Interviewer: Which surface of the target does this binder cover?

Designer: An exposed strand edge and the neighbouring helices of a GNAT family acetyltransferase from Lacticaseibacillus. All structures and binding effects here are computed, not measured, and may be mistaken.

Interviewer: The target sequence is: MLRIIVSQDRQIARLSPLLILPQFQGRGYAQQMLRDIEIFYPSITTWHLDTIAEEKKLVHLYRKMGYVQDTTKITAIKPGMTIIYFYKTISK

The starting minibinder, of 86 residues, is: SPNNLFPGFYDRQGDVINVFWFAPDMTVEEQAATVVAVYKEMKKKGEPISKKLRKLLKKVVKAYKAGDKKAIKKIFKQLREYGKKQ

The two are predicted to dock like this:
């Protein structure tokens, strides 16, 4: 499942969360969702997301899909749970 | 394809529109399990949830825990109708 938070002017969106149940992982569904949202929301110029740094598979996926880490933002919730932030700018 | 996803249910909260999106070919029970997991994550992160959306999500949690497929289908119908009115 993917939840999208879209600004009123529909130029900025945030993914919070992207979640795939364990039995649906490894089927390319997260990758498909990330491709499809760009098609369905063509007015979005910047996509934002946050993820837990320890979720290495998701971090790898976001980088593969063209997301870049915003190194100026880190949120430490507790030991072993650090939120890191990514963005992707759409050139059209 | 949009046809493979949970319908464009959304909840307006101020100037923000929340849109919910499922993987293709999920059963109603699998969709409910996913909604329960996402609801827990939203609460954990302190994401704001409208009163109407929270009420429906709590009903999904209860129906899923009970294994009540008919109740899950009914609640998801309500979610779709709510999204159409937004």
């Amino acid at each position: 499942m993917l939840r999208i938070i879209v600004s009123q002017d529909r130029q900025i969106a945030r993914l919070s969360p992207l979640l795939i149940l364990p039995q649906f992982q490894g089927r390319g569904y997260a990758q498909q969702m990330l491709r499809d949202i760009e098609i369905f929301y063509p007015s979005i110029t910047t996509w934002h997301l946050d993820t837990i740094a320890e979720e290495k598979k998701l971090v790898h996926l976001y980088r593969k899909m063209g997301y870049v880490q915003d190194t100026t933002k880190i949120t430490a919730i507790k030991p072993g749970m650090t939120i890191i932030y990514f963005y992707k700018t759409i050139s059209k | 394809s949009p046809n493979n996803l949970f319908p464009g249910f959304y909840d307006r909260q101020g100037d923000v529109i929340n849109v919910f999106w499922f993987a293709p070919d999920m059963t109603v029970e699998e969709q409910a399990a996913t909604v329960v997991a996402v609801y827990k994550e939203m609460k954990k992160k302190g994401e704001p949830i409208s009163k109407k959306l929270r009420k429906l999500l709590k009903k999904v949690v209860k129906a899923y825990k009970a294994g009540d497929k008919k109740a899950i289908k009914k609640i998801f119908k309500q979610l779709r109708e709510y999204g159409k009115k937004q």

Binder loop residue Phe22 rests on target Met1. F22W: keep or toss?

Designer: Toss; predicted binding worsens. No reliable pose emerges, so I can only suspect that the larger ring fits poorly. The start remains the reference, our best design so far.

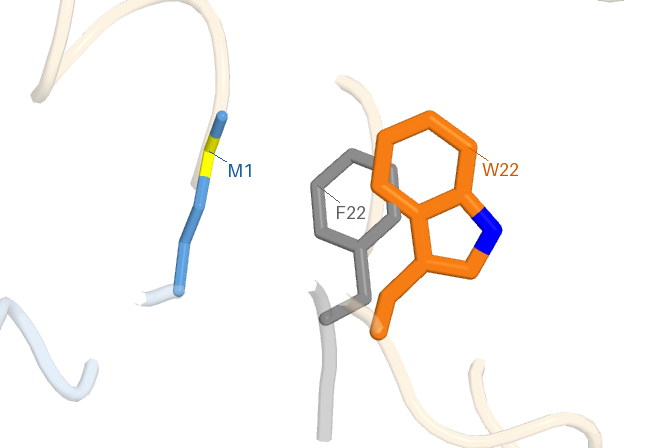
F22W laid onto the earlier pose beside target Met1, with the old side chain gray, the new one orange and target residues blue. Each close-up shows one of several predicted models, with close polar atoms joined by dashes; the text goes by what most predictions agree on, which may be fewer bonds.

Interviewer: Binder Asn18 hydrogen-bonds to target Arg3, Met26 touches target Phe24, and Glu47 forms salt bridges with target Arg3 and Arg14 and a hydrogen bond with Ser16. Can N18W+M26V+E47D be regarded as beneficial?

Designer: No, it is predicted to be detrimental, and the pose is uncertain. Disturbing the polar contacts around target Arg3 may hurt, but no single mutation can be blamed.

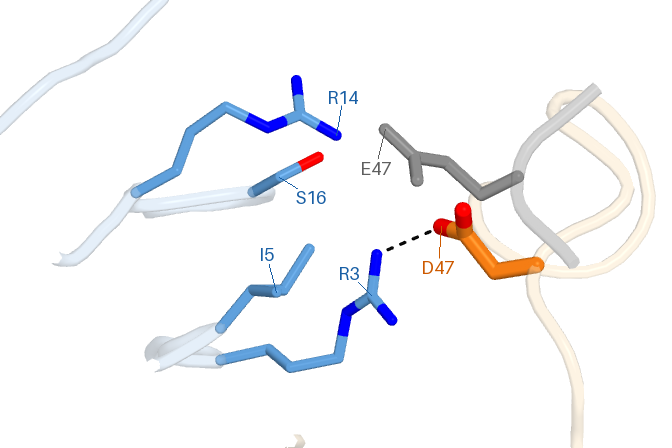
E47D with target Arg3, Ile5, Arg14 and Ser16.

Interviewer: Val38, in the binder's first helix, touches target Met1, Pro17 and Leu19. Is V38L worse at binding than the reference?

Designer: No, it is predicted to be better, and becomes the reference. Leu38 keeps target Met1 and Pro17 but loses Leu19, so the contacts don't explain the gain.

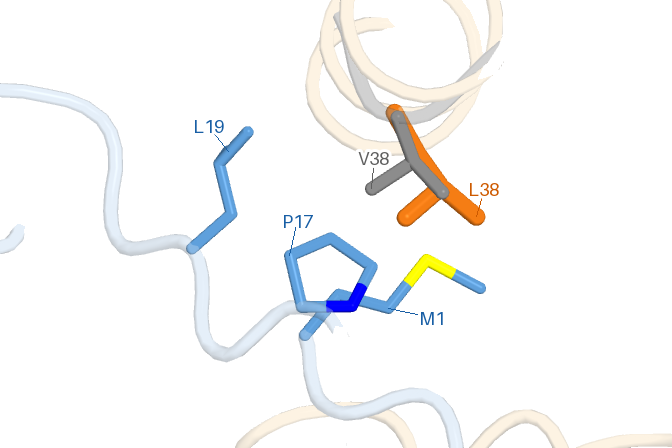
V38L with target Met1, Pro17 and Leu19.

Interviewer: Binder strand residue Trp21 pairs backbones with target Leu2 and touches it, Met33, Asp36, Ile37 and Phe40. In the binder's helix, Ala33 grazes target Leu21 and Lys44 has no steady partner. Can I order W21F+A33E+K44A without worrying about losing binding?

Designer: Yes, modelled binding improves, and all three carry forward. Phe21 keeps the backbone bond and meets target Ile4, Phe40 and Tyr41, Glu33 leans on target Leu21, and Ala44 reaches target Met81. Better nonpolar packing may help, though the credit belongs to the set.

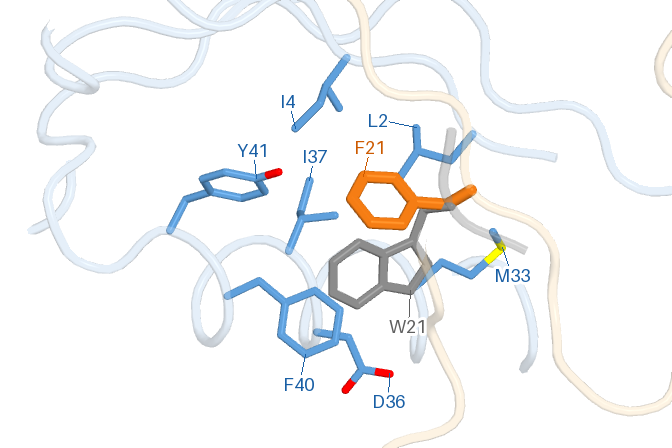
W21F with target Leu2, Ile4, Met33, Asp36, Ile37, Phe40 and Tyr41.

Interviewer: Binder Leu38 sits against target Met1 and Pro17. Real talk, is L38S bad news for binding?

Designer: No, the prediction is neutral, and the reference stays. Serine keeps both contacts, suggesting that a large nonpolar side chain isn't essential here.

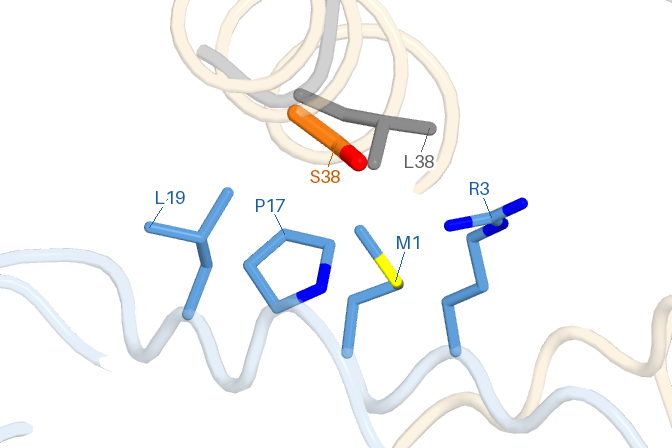
L38S with target Met1, Arg3, Pro17 and Leu19.

Interviewer: Binder helix residue Tyr39 has no lasting target contact. Y39F: keep or toss?

Designer: Either; predicted binding is about the same, so tyrosine stays. Phenylalanine finds no partner either, and the hydroxyl seems unimportant to the interface.

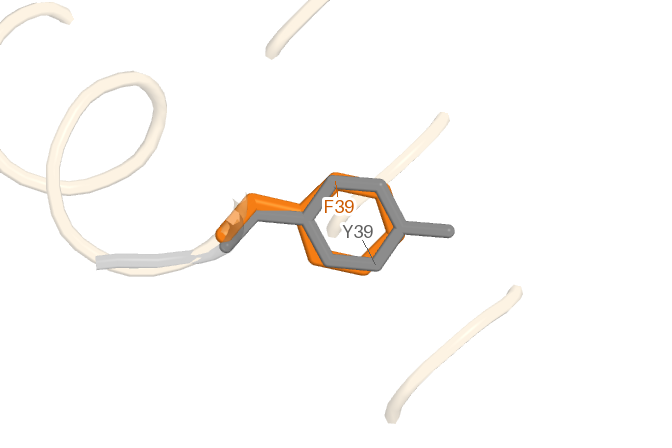
Y39F, with no target residue close enough to draw.

Interviewer: Binder loop residue Asp15 pairs backbones with target Gln8, and helix residue Thr34 touches target Met1 and Leu21. Can D15N+T34S be considered beneficial?

Designer: Yes, it is predicted to be beneficial, and becomes the reference. Asn15 keeps the backbone bond, and Ser34 touches only target Met1. Nearby, binder Val35 gains target Met1 and binder Ala37 gains target Leu19. Perhaps the smaller side chain lets the helix settle, though removing a charge could also contribute.

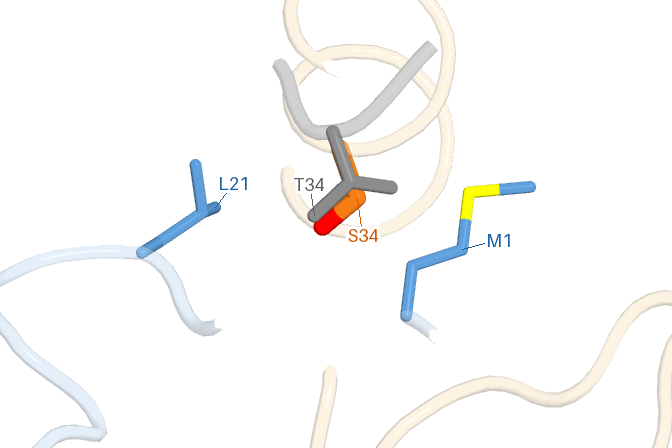
T34S with target Met1 and Leu21.

Interviewer: In this reference, binder Leu38 still touches target Met1 and Pro17. Is the L38S variant worse here?

Designer: No, it is computed to be equivalent, and leucine stays. Ser38 keeps only target Met1, while binder Glu47 gains a hydrogen bond to target Ser16. Small rearrangements may compensate.

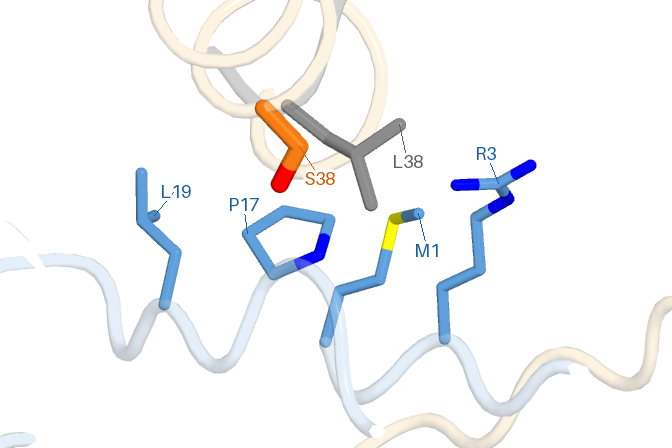
L38S with target Met1, Arg3, Pro17 and Leu19.

Interviewer: Binder helix residue Glu30 lies against target Phe24. Can I order E30D without losing binding?

Designer: Yes, binding is expected to hold steady, though the reference is unchanged. Aspartate keeps the charge and the contact, so the extra length seems unnecessary.

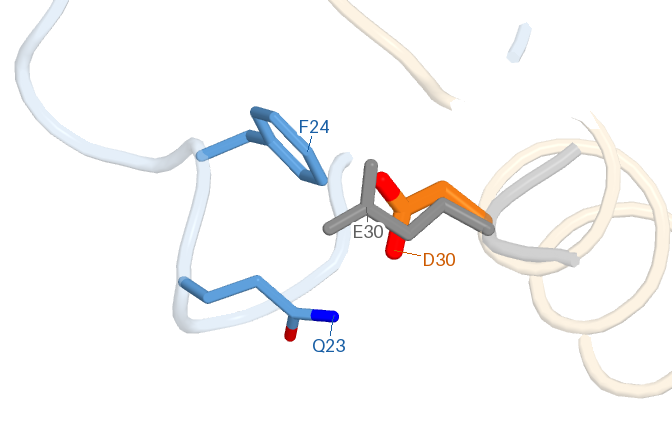
E30D with target Gln23 and Phe24.

Interviewer: Binder Ile17 and Phe21 pair backbones with target Val6 and Leu2, respectively. Phe21 also touches target Leu2, Ile4, Ile37 and Phe40, and binder Met26 meets target Phe24. Is I17A+F21L+M26A bad news?

Designer: No, it's neutral news in the prediction, and the reference stands. Both backbone bonds survive and Ala26 still meets target Phe24, but Leu21 touches only target Leu2. New contacts, including a salt bridge from binder Asp25 to target Arg27, may offset the lost packing.

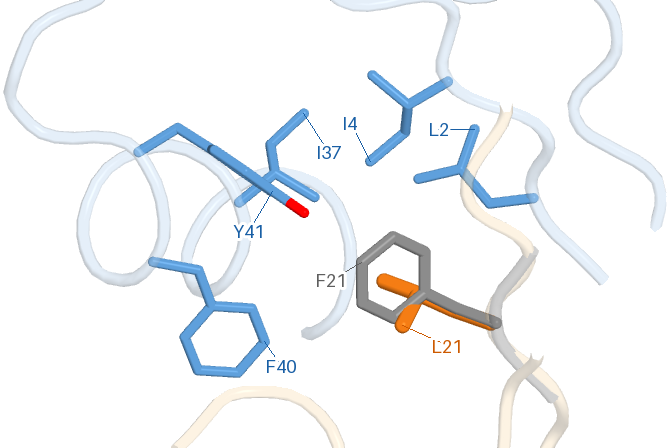
F21L with target Leu2, Ile4, Ile37, Phe40 and Tyr41.

Interviewer: Binder loop residue Leu5 touches target Asp36 and Phe40, while binder Met26 and Val35 meet target Phe24 and Met1, respectively. L5R+M26K+V35Y: keep or toss?

Designer: Toss; computed binding worsens. Lys26 and Tyr35 keep those partners, but Arg5 instead hydrogen-bonds to target Tyr85, and binder Asn15 loses its backbone bond. A charge may suit Leu5's largely nonpolar patch poorly, though the mutations aren't separated.

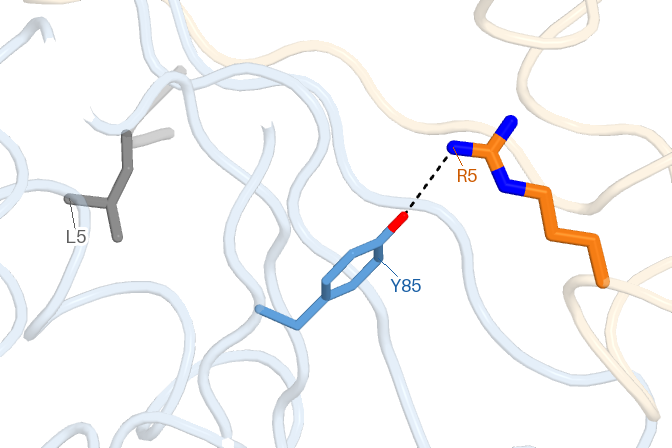
L5R with target Tyr85, the old binder laid onto the new pose.

Interviewer: Binder Phe21 sits among target Leu2, Ile4, Ile37 and Phe40, and binder Leu38 against target Met1 and Pro17. Can F21Y+L38F be regarded as beneficial?

Designer: No, it is modelled as detrimental. Tyr21 keeps its backbone bond but packs against target Met33, Ile37 and Phe40, while Phe38 adds target Arg3. The cause could be a hydroxyl in a greasy patch or extra bulk on the helix.

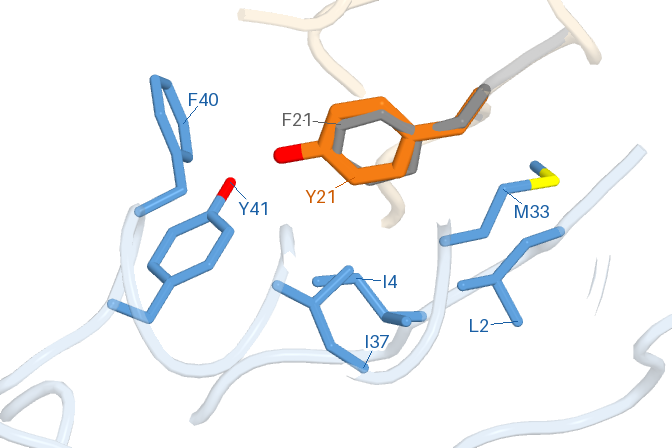
F21Y with target Leu2, Ile4, Met33, Ile37, Phe40 and Tyr41.

Interviewer: Neither Phe6, in a binder loop, nor Arg54, in its second helix, steadily touches the target. Is F6E+R54E worse than the reference?

Designer: No, it is predicted to bind better, and both carry forward. Neither glutamate makes a steady contact, but binder Leu5 gains target Ile37, and target Phe40 trades binder Phe21 for binder Pro7. The effect looks indirect, perhaps through loop shape or overall charge.

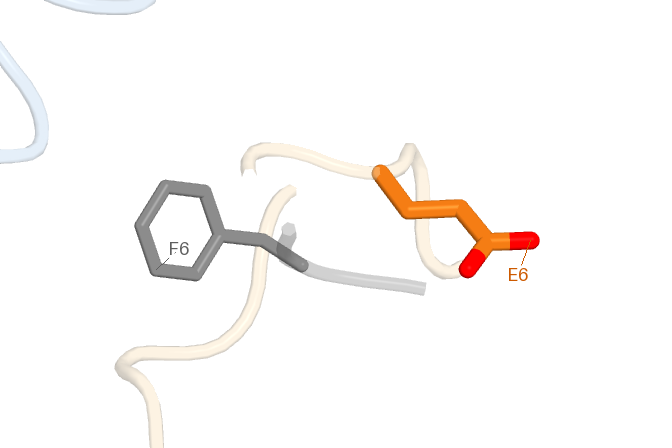
F6E, the old binder laid onto the new pose, with no target residue close enough to draw.

Interviewer: Binder Ser34 touches target Met1. Can I order S34T without worrying about binding?

Designer: No, predicted binding drops. Thr34 adds target Leu21, but binder Phe9 and Val35 lose target Met1, and binder Glu33 loses its hydrogen bond to target Gln23. This isolated reversal favors serine, possibly because the extra methyl group shifts the helix.

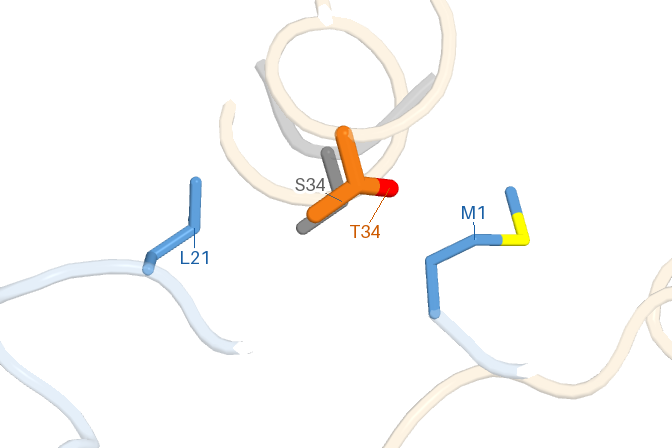
S34T with target Met1 and Leu21.

Interviewer: Binder strand residue Val16 rests on target Ile5, and binder Met26 on target Phe24. Real talk, is V16W+M26N bad news?

Designer: Yes, predicted binding suffers badly. Trp16 spreads over target Ile5, Val6 and Ser7, and Asn26 keeps its partner, but binder Leu5 loses target Met33, Asp36 and Ile37. The bulky ring may dislodge that loop, although Asn26 could share the blame.

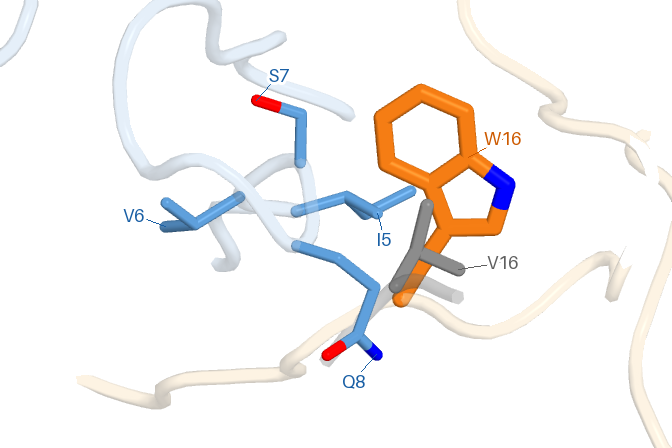
V16W with target Ile5, Val6, Ser7 and Gln8.

Interviewer: Binder Asn18, on the strand, hydrogen-bonds to target Arg3, and binder Met42, on the helix, lies against that arginine. N18I+M42W: keep or toss?

Designer: Toss; modelled binding is far worse. Both new residues touch target Arg3, and Ile18 adds target Ile5, but the hydrogen bond is gone. Crowding a charge while removing its polar partner is a plausible cause.

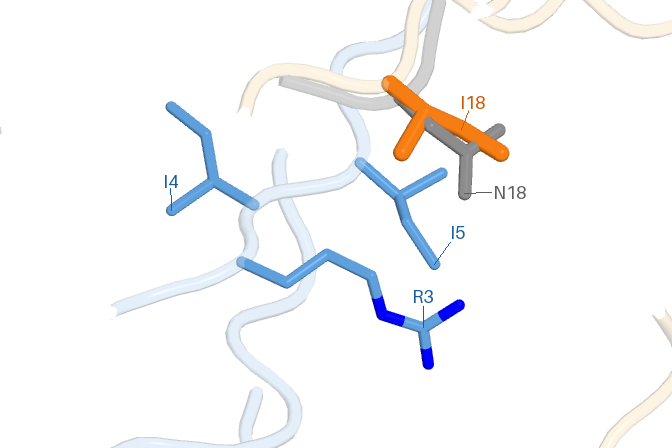
N18I with target Arg3, Ile4 and Ile5.

Interviewer: Binder Leu5 touches target Met33, Asp36 and Ile37, strand residue Phe20 covers target Met1 and Arg3, and loop residue Asp25 hydrogen-bonds to target Tyr29. Can L5K+F20Q+D25Y be called beneficial?

Designer: No, it is predicted to be strongly detrimental. There is no dependable pose to read contacts from, but making two nonpolar contact residues polar may be responsible.

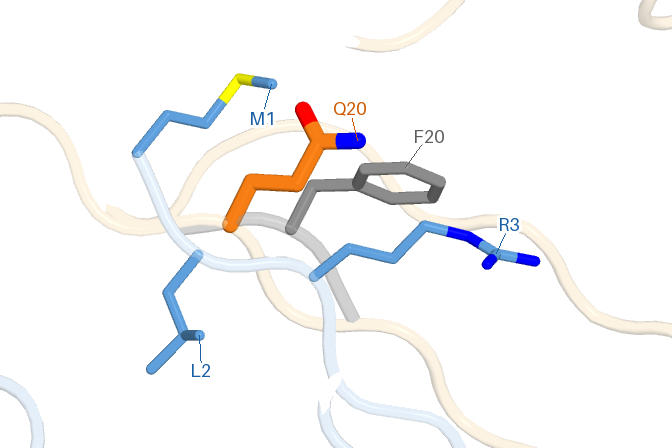
F20Q with target Met1, Leu2 and Arg3.

Interviewer: Which design is best overall?

Designer: The one carrying F6E+D15N+W21F+A33E+T34S+V38L+K44A+R54E. It is predicted to bind far better than the start, with a confidently modelled interface.

Its sequence is: SPNNLEPGFYDRQGNVINVFFFAPDMTVEEQAESVVALYKEMKAKGEPISKKLEKLLKKVVKAYKAGDKKAIKKIFKQLREYGKKQ

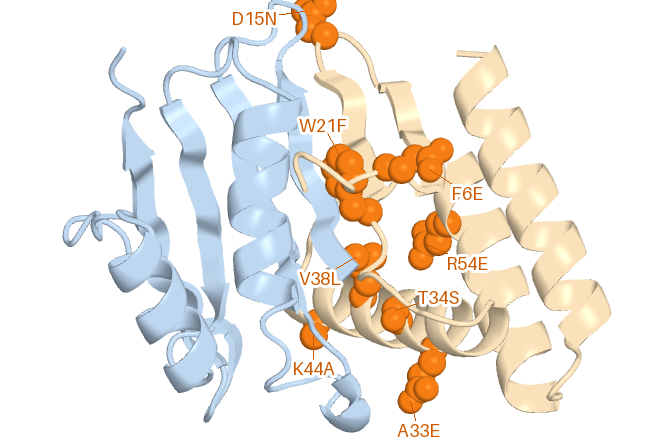
The final complex, with the target pale blue, the binder pale orange and side chains that differ from the start as orange spheres.

Interviewer: So what does this target want from a binder?

Designer: The predictions favor a strand whose positions 15, 17, 19 and 21 pair backbones with target Gln8, Val6, Ile4 and Leu2. Nonpolar side chains surround it: binder Leu5 and Pro7 against the target helix spanning Met33 to Phe40, a compact Val16 on target Ile5, and Phe20 and Phe22 on target Met1. Target Arg3 appears to want polar partners, supplied by binder Asn18 and Glu47.

On the binder, they favor serine over threonine at 34, and leucine over valine at 38, where serine does about as well as leucine. Phenylalanine suits 21, with leucine tolerated in one combination. They disfavor tryptophan at 22. With less certainty, since these mutations come in groups, they also disfavor positive charge at 5, tryptophan at 16 or 42, nonpolar residues at 18, glutamine at 20, and tyrosine at 21 together with phenylalanine at 38.